# Antibody Fv designs against a DUF6291 protein

Target, a DUF6291 domain-containing protein from Eubacteriales: MKNNAYNSFVFHGSYYERLQVFDRETRLRFYEAIIEFSLAGIEPDFEKDSEVYRVWLWIRNEVKENNKFGLLFR

Starting Fv, with each chain numbered sequentially: VH: QVQLQESGPGLVKPSQTLSLTCSFSGFSVSDDDYEDGWIRQPSGKGLEWLAHIYDDGRAFYNPSLKSRLTISKDTSKNQVSLKITSVTAADTAVYFCARLVDDEVWLVSWGQGTLVTVSS VL: DIQMTQSTSSLSASVGDRVTITCRASQSILGILNWYQQKPGKAVKLLIYWTGSRQSGVPSRFSGSGSGTDYTLTISSLQQEDFATYFCQQLLRWPFTFGQGTKLEIK

Modelled complex:
């Protein structure tokens, strides 16, 4: 299903809704992280002791669940 | 599945140093993107995070216990340890180790807990 | 530190009841909140993460909701095994503080 579309992934509306608490610059960082992680397994460089990193961890787990393990995570 | 097992002294006298060890199976403490830590619960009271250590070795401590805490990891033994200096009766609690793993479905895995009593 | 407050320390209910447990943060926690169940002599069990996501193996009668500073755990129809102490925890900012707990007792 999701594996055969290497250049596509599911972006759930819940990611968009949850990120509305952040300003536009921060939302852009998250959107780029979601895209790059989903398509290429690229981790963003958020600081591990930051609130942005804690929010990323919750979103990343949602992205993994919604896109199955057919995507690269390197 | 990860298993966490606490090991501790059971009884410690006031003013001594309390040492706790958490042993992991199914994971290496050298794996990326996790953090391990210690939580305690005094009898009939709430839970309190004491310290955590990231996979890169950076350690963070609950300010409420000031500088009495030291957390460390030993990757060769797959262990994480906590020391609490100058203990008092207020340090009597059940101590849990825990792991937050971000490479799987987000899991907060807890050990079974070990009771430590501080008494003369 | 972000303080988490569970204003009810003890709640009595009967099997079949609908129960709501509340948790309030001293500042917005952006929905980064877990709920745990603790029974005496047993490991602490994660029930709900990220406000409303059920952990694998948790019955559908458990649900969570909330935003900003106000969060709830709801058990839609209590079962005998649900009598326990329930804790909320924020994971936005270190230290990852817990609520004081709400003990759910059989009436």
């Amino acid at each position: 299903m999701k594996n055969n579309a290497y250049n596509s992934f599911v972006f759930h509306g819940s990611y968009y809704e949850r990120l509305q608490v952040f300003d536009r610059e921060t939302r852009l960082r998250f959107y780029e992280a979601i895209i790059e992680f989903s398509l290429a397994g690229i981790e963003p460089d958020f600081e591990k002791d930051s609130e942005v990193y804690r929010v990323w961890l919750w979103i990343r787990n949602e992205v993994k669940e919604n896109n199955k393990f057919g995507l690269l995570f390197r | 599945q990860v298993q966490l097992q606490e090991s501790g002294p059971g009884l410690v006298k006031p003013s001594q140093t309390l040492s706790l060890t958490c042993s992991f199976s199914g994971f290496s403490v050298s794996d990326d993107d996790y953090e391990d830590g210690w939580i305690r619960q005094p009898s009939g009271k709430g839970l309190e995070w004491l310290a955590h250590i990231y996979d890169d070795g950076r350690a963070f401590y609950n300010p409420s216990l000031k500088s009495r805490l030291t957390i460390s990891k030993d990757t060769s033994k797959n262990q994480v340890s906590l020391k609490i200096t100058s203990v008092t009766a207020a340090d009597t609690a059940v101590y849990f180790c825990a792991r937050l793993v971000d490479d799987e479905v987000w899991l907060v895995s807890w050990g079974q807990g070990t009771l430590v009593t501080v008494s003369s | 530190d972000i303080q988490m407050t569970q204003s009810t320390s003890s709640l009595s209910a009967s099997v079949g009841d609908r129960v709501t447990i509340t948790c309030r943060a001293s500042q917005s926690i952006l929905g980064i909140l877990n709920w745990y169940q603790q029974k005496p002599g047993k490991a602490v069990k994660l029930l709900i993460y990220w406000t409303g996501s059920r952990q694998s193996g948790v019955p559908s009668r458990f649900s969570g909701s909330g935003s900003g500073t106000d969060y709830t755990l709801t058990i839609s129809s209590l079962q005998q095994e649900d009598f326990a102490t329930y804790f909320c925890q924020q994971l936005l900012r270190w230290p990852f503080t817990f609520g004081q707990g709400t003990k759910l007792e059989i009436k």

None of these antibodies has been made or assayed; all structures and binding effects are computed predictions.

## The Arg54 and Lys48 region of the target

Design 1 changes heavy glutamate 35 to aspartate and light phenylalanine 96 to tryptophan. Both original residues meet target Arg54, the glutamate through a salt bridge and the ring through packing. The pair is predicted to be damaging, so the starting Fv remains the parent sequence. No reliable pose emerges; the shorter acid may not reach the arginine, or the larger ring may crowd it.

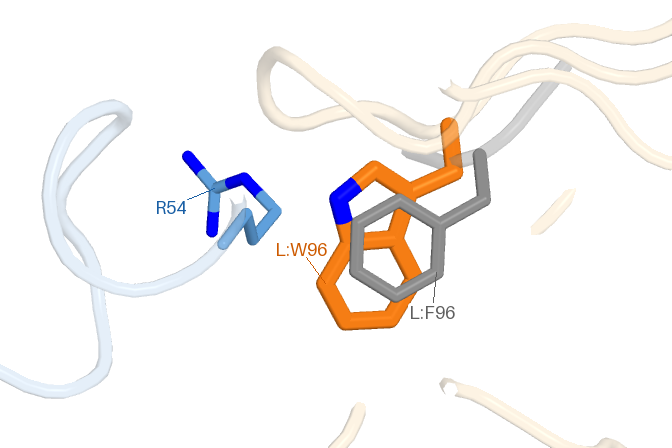
Light phenylalanine 96 to tryptophan beside target Arg54, with the old side chain gray, the new one orange and target residues blue. Here and below, any dashes link polar atoms that lie close in one sampled model; only those that persist from model to model count as bonds in the text.

Design 2 changes heavy aspartate 103 to tyrosine and light tyrosine 49 to methionine. Heavy Asp103 forms a salt bridge with target Arg60 and a backbone hydrogen bond to Lys64, while light Tyr49 grazes target Glu62. The substitutions are predicted to be tolerated, but bring no gain and are dropped. Heavy Tyr103 only brushes target Tyr53, Leu57 and Arg60, and light Met49 has no stable contact, suggesting that the old interactions are dispensable.

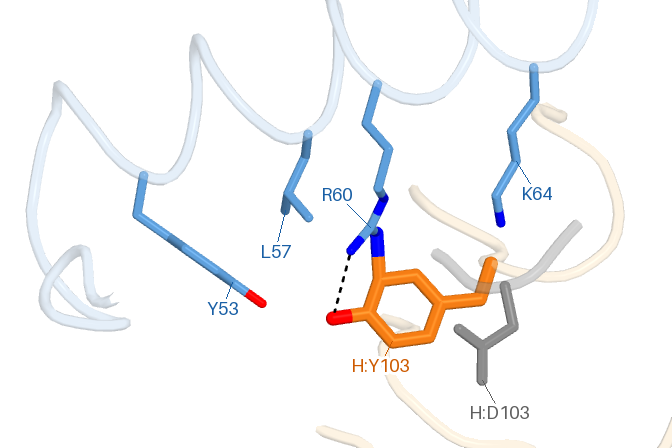
Heavy aspartate 103 to tyrosine, with target Tyr53, Leu57, Arg60 and Lys64.

Design 3 changes heavy tyrosine 54 to aspartate and heavy aspartate 55 to serine. The tyrosine lies against target Lys48 and hydrogen-bonds to its backbone, while the original aspartate pairs with its charge. The result is about level by the score, and the parent sequence stays. Both positions disengage and the pose shifts; new contacts with target Arg18, Trp58 and Glu62 may compensate.

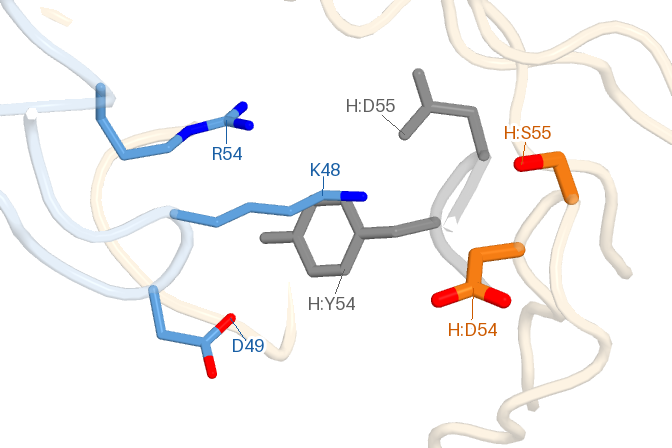
Heavy tyrosine 54 to aspartate and aspartate 55 to serine, with target Lys48, Asp49 and Arg54.

Design 4 combines heavy aspartate 56 to glycine with light phenylalanine 96 to proline. The aspartate skims target Lys48, and the ring rests on target Arg54. This is a poorer predicted binder and is set aside. Its pose is uncertain, but proline may remove useful packing or distort the loop.

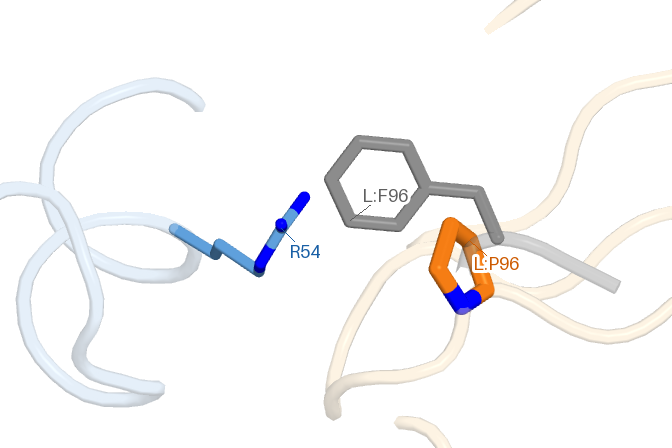
Light phenylalanine 96 to proline, with target Arg54.

## The light-chain loops and target Val55, Trp58 and Glu51

Design 5 changes light tryptophan 50 to tyrosine and light leucine 92 to glycine. The tryptophan lies against target Arg18 and Trp58, and the leucine against target Glu51. The design is inferior by the score and is dropped. It cannot be placed with confidence; both side chains shrink, so lost packing is a plausible cause.

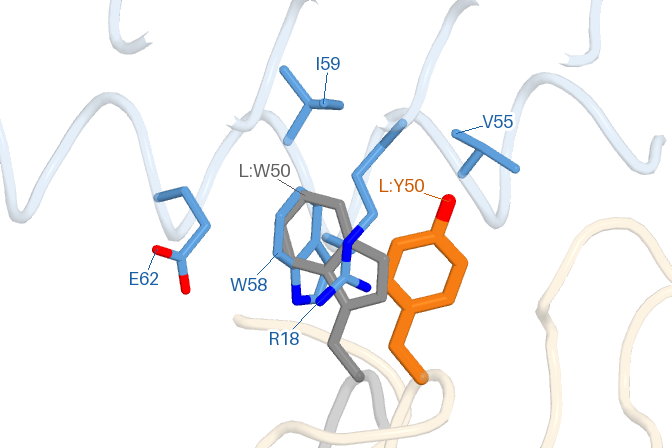
Light tryptophan 50 to tyrosine, with target Arg18, Val55, Trp58, Ile59 and Glu62.

Design 6 changes heavy aspartate 103 to asparagine and light isoleucine 32 to tyrosine. The aspartate engages target Arg60 and Lys64, while the isoleucine sits on target Val55 and Trp58. The combination is predicted to be damaging and is not kept. No dependable pose results. Since design 2 loses the same charge without evident cost, suspicion falls on the bulky tyrosine.

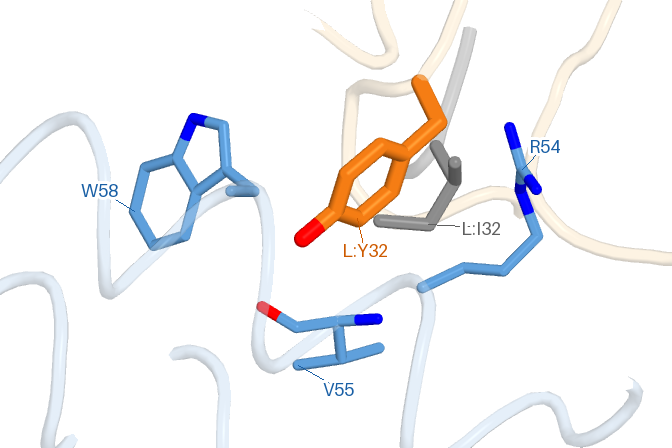
Light isoleucine 32 to tyrosine, with target Arg54, Val55 and Trp58.

Design 7 changes light leucine 30 to tyrosine and light arginine 93 to tyrosine. The leucine covers target Val21 and Phe22, and the arginine forms a salt bridge with target Glu51. Predicted binding is about unchanged, and the parent sequence stands. Both tyrosines touch and hydrogen-bond to Glu51, but the pose shifts, separating heavy Glu35 from target Arg54 and heavy Tyr54 from target Lys48. Gains and losses appear to cancel.

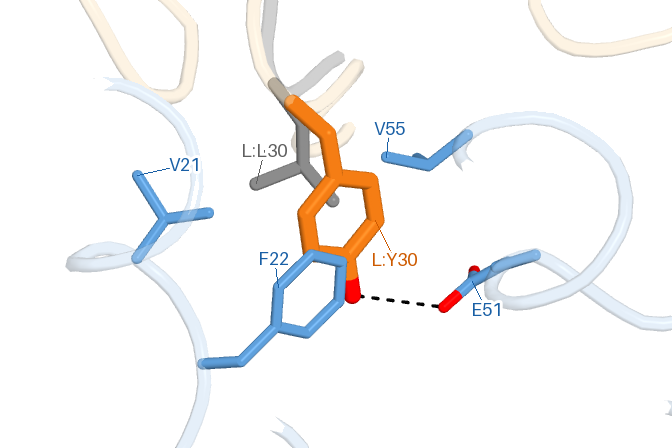
Light leucine 30 to tyrosine, with target Val21, Phe22, Glu51 and Val55.

## Along the target helix from Glu51 to Asn61

Design 8 changes heavy aspartate 33 to glutamine and light serine 53 to asparagine. The aspartate sits near the like charge of target Glu43, and the serine grazes target Glu62. The pair is predicted to be tolerated, without benefit, and is not adopted. Heavy Gln33 merely brushes target Lys48 and Tyr53, and light Asn53 makes no lasting contact. Any relief of repulsion may be offset by light Leu30 leaving target Phe22.

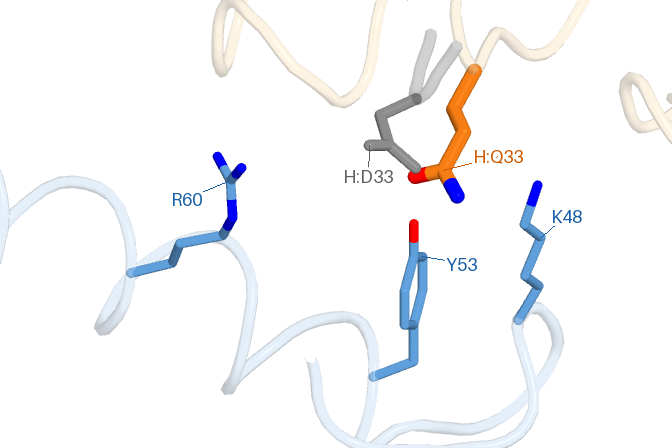
Heavy aspartate 33 to glutamine, with target Lys48, Tyr53 and Arg60.

Design 9 changes heavy tyrosine 54 to phenylalanine and heavy aspartate 102 to phenylalanine. The tyrosine holds target Lys48 by packing and a hydrogen bond; the aspartate hardly reaches target Tyr53, Leu57 and Arg60. This is a better predicted binder and becomes the parent sequence. Heavy Phe54 lies on target Lys48 and Asp49, while heavy Phe102 covers target Leu57 and makes a backbone hydrogen bond to Arg60. A hydrophobic ring probably suits that leucine better than a carboxylate does, though neither substitution is tested alone.

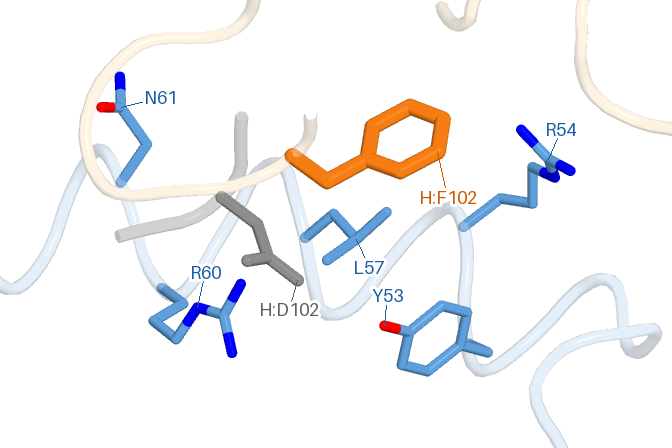
Heavy aspartate 102 to phenylalanine, with target Tyr53, Arg54, Leu57, Arg60 and Asn61.

Design 10 changes light arginine 93 to serine and light tryptophan 94 to phenylalanine. The arginine pairs with target Glu51, whereas the tryptophan has no regular target partner. The design is superior by the score, and both substitutions carry forward. Light Ser93 hydrogen-bonds to Glu51, and light Phe94 stays out of contact. Trading a salt bridge for a hydrogen bond does not readily explain the gain.

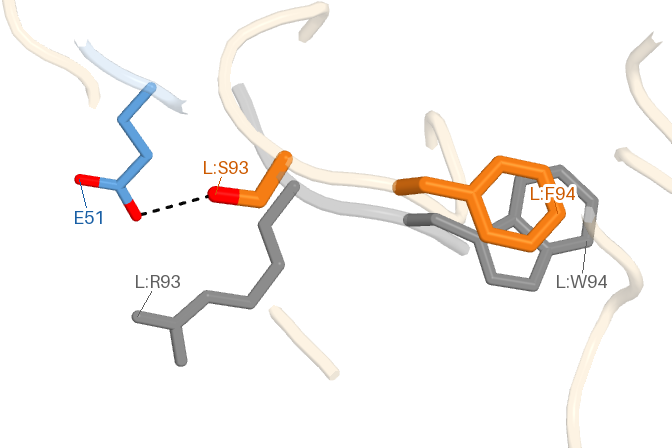
Light arginine 93 to serine and tryptophan 94 to phenylalanine, with target Glu51.

Design 11 changes light isoleucine 32 to tyrosine and light phenylalanine 96 to glutamate. In the parent sequence both touch target Arg54, and the isoleucine also meets Val55. The pair is predicted to be severely damaging and is discarded. No credible pose forms. Tyrosine may crowd the helix, and an acid may be a poor replacement for ring packing, even beside an arginine.

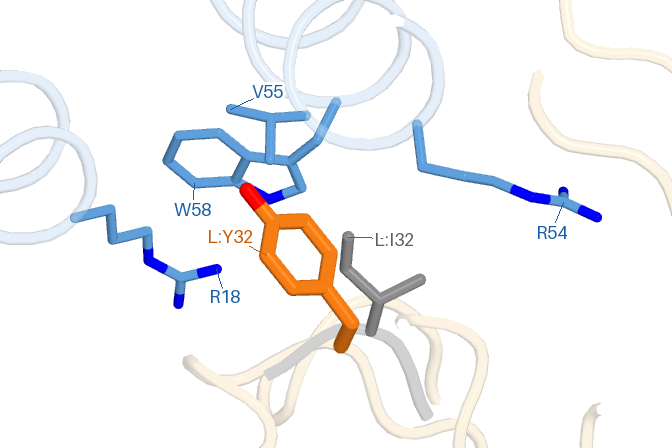
Light isoleucine 32 to tyrosine, with target Arg18, Arg54, Val55 and Trp58.

Design 12 changes heavy arginine 58 to histidine and light serine 93 to arginine. Heavy Arg58 forms a salt bridge with target Glu47, and the serine hydrogen-bonds to target Glu51. The result is inferior by the score and is not retained. Heavy His58 loses contact, light Arg93 regains its salt bridge, and light Leu30 loses a backbone hydrogen bond to target Arg18. Together with design 10, this hints that light position 93 prefers serine to arginine, although the histidine may contribute.

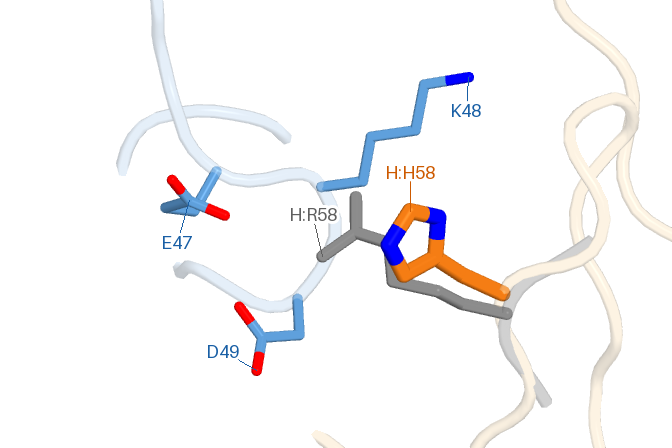
Heavy arginine 58 to histidine, with target Glu47, Lys48 and Asp49.

Design 13 changes heavy glutamate 35 to glutamine and heavy aspartate 103 to proline. The glutamate pairs with target Arg54, while the aspartate now only skims target Asn61 and Lys64. This is a far poorer predicted binder, leaving the parent sequence in place. Heavy Gln35 disengages, heavy Pro103 rests on target Arg60, and the pose shifts, breaking a salt bridge between heavy Asp33 and that arginine. Lost charge pairing, a stiffened loop or both could be responsible.

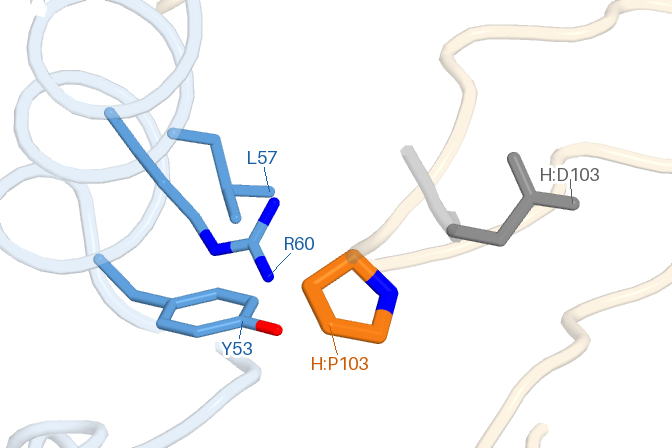
Heavy aspartate 103 to proline, with the old binder overlaid on the new pose beside target Tyr53, Leu57 and Arg60.

Design 14 changes heavy valine 29 to proline and heavy valine 105 to glycine. The first valine has no stable target contact, and the second grazes target Asn61. The substitutions are predicted to be advantageous and join the parent sequence. Heavy Gly105 makes a backbone hydrogen bond to Asn61, although light Ile32 leaves target Arg54 and Val55. Glycine may let the backbone approach more closely; heavy Pro29 stays clear of the target, so any effect is presumably indirect.

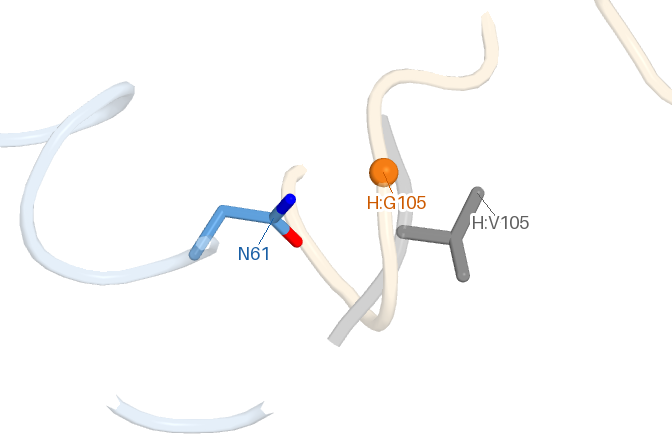
Heavy valine 105 to glycine, with target Asn61.

## Heavy CDR2 and the target loop from Glu47 to Asp49

Design 15 changes heavy arginine 58 to glutamate and heavy phenylalanine 60 to valine. The arginine pairs with target Glu47, and the ring lies on target Asp49. The design is inferior by the score and is dropped. Neither new residue holds a contact: the acidic loop probably repels glutamate, and valine may be too short to reach.

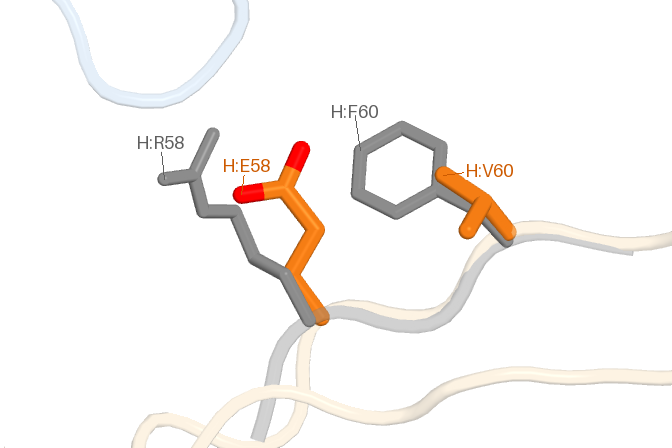
Heavy arginine 58 to glutamate and phenylalanine 60 to valine, with the old binder overlaid on the new pose and no target residue near enough to draw.

Design 16 changes heavy phenylalanine 60 to lysine, light isoleucine 32 to leucine and light leucine 91 to threonine. The old residues touch target Asp49, Trp58 and, faintly, Arg54, respectively. The result is a better predicted binder, and all three carry forward. Heavy Lys60 lies against Asp49, forming a salt bridge and a hydrogen bond to its backbone. Light Leu32 spans target Arg54, Val55 and Trp58, while light Thr91 remains marginal. Both charge complementarity and a closer aliphatic fit may help.

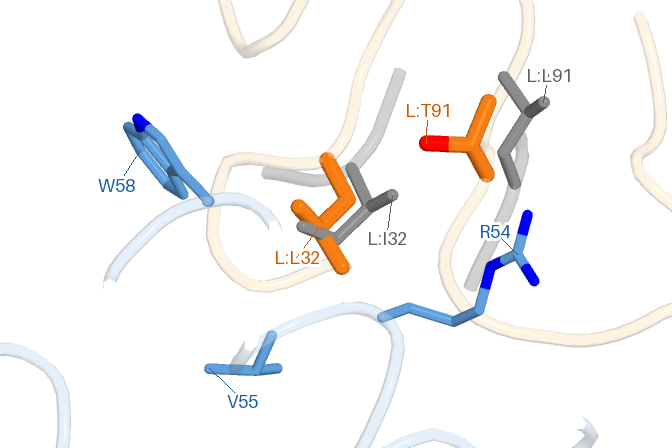
Light isoleucine 32 to leucine and leucine 91 to threonine, with target Arg54, Val55 and Trp58.

Design 17 changes heavy phenylalanine 54 to alanine, heavy arginine 58 to leucine and light phenylalanine 96 to tyrosine. Heavy Phe54 covers target Lys48 and Asp49, the arginine pairs with target Glu47 and Asp49, and light Phe96 brushes target Arg54. The set is predicted to be strongly damaging and is rejected. Both heavy positions lose contact. Light Tyr96 packs against and hydrogen-bonds to Arg54, but the pose shifts and heavy Glu35 and Asp55 lose their salt bridges. Releasing so much of the target loop probably outweighs the new contacts.

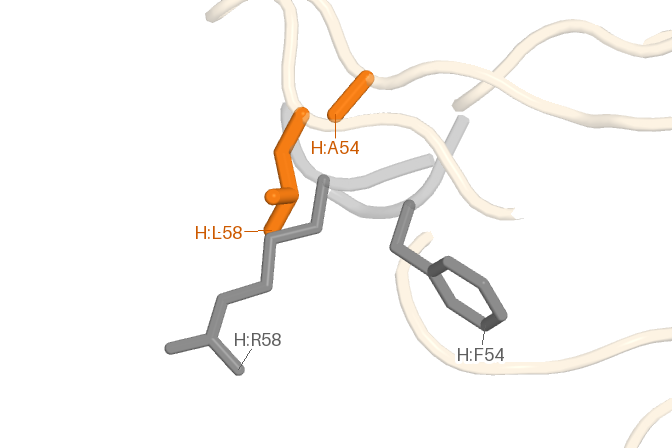
Heavy phenylalanine 54 to alanine and arginine 58 to leucine, with the old binder overlaid on the new pose and no target residue near enough to draw.

Design 18 changes heavy aspartate 32 to threonine and heavy arginine 58 to glutamine. The aspartate has no steady target partner, while the arginine bridges target Glu47 and Asp49. The pair is predicted to be tolerated, with no gain, and is not kept. Heavy Thr32 stays out of contact, heavy Gln58 rests on Asp49, and heavy Lys60 and light Ser93 lose hydrogen bonds. The arginine's salt bridges seem dispensable here, perhaps because heavy Lys60 supplies positive charge nearby.

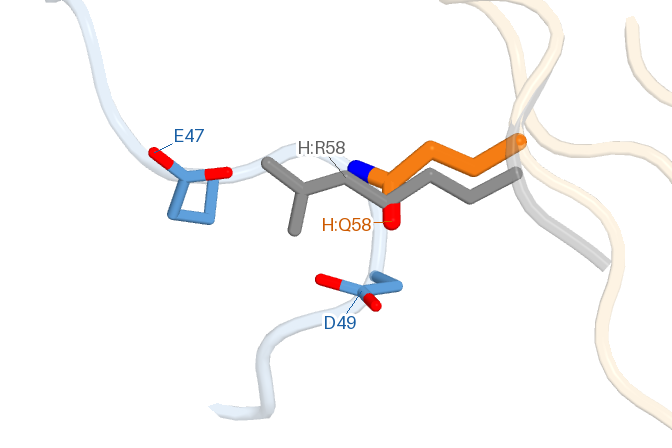
Heavy arginine 58 to glutamine, with target Glu47 and Asp49.

## The whole interface

Design 16 is the best overall and a far better predicted binder than the starting Fv, with an interface modelled at moderate confidence. It carries heavy Pro29, Phe54, Lys60, Phe102 and Gly105, and light Leu32, Thr91, Ser93 and Phe94.

Its sequence: VH: QVQLQESGPGLVKPSQTLSLTCSFSGFSPSDDDYEDGWIRQPSGKGLEWLAHIFDDGRAKYNPSLKSRLTISKDTSKNQVSLKITSVTAADTAVYFCARLVFDEGWLVSWGQGTLVTVSS VL: DIQMTQSTSSLSASVGDRVTITCRASQSILGLLNWYQQKPGKAVKLLIYWTGSRQSGVPSRFSGSGSGTDYTLTISSLQQEDFATYFCQQTLSFPFTFGQGTKLEIK

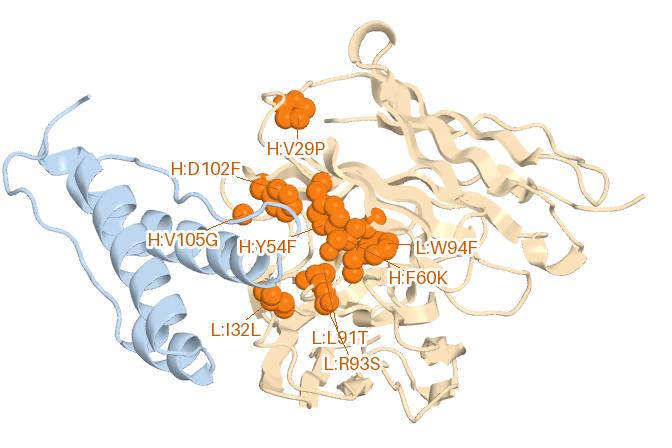
The final complex, with the target pale blue, the binder pale orange and side chains that differ from the start as orange spheres.

Because substitutions always come in groups, single-position preferences are inferences. At the target's Glu47–Asp49 loop, the predictions favor a ring at heavy 54 and an acid at heavy 55 for Lys48, with lysine at heavy 60 and arginine or glutamine at heavy 58 facing the acidic residues. Along the helix, they favor heavy Glu35 opposite target Arg54, a hydrophobic ring at heavy 102 on target Leu57, and heavy Gly105 beside target Asn61. In the light chain, they favor Leu32 and Trp50 around target Trp58, Leu92 and a small polar residue at 93 against target Glu51, and a hydrophobic residue at 30 on target Val21 and Phe22.

The predictions disfavor designs that replace heavy Glu35 or light Phe96, put tyrosine at light 32, shrink light 50 and 92 together, or strip both aromatic packing and positive charge from heavy CDR2.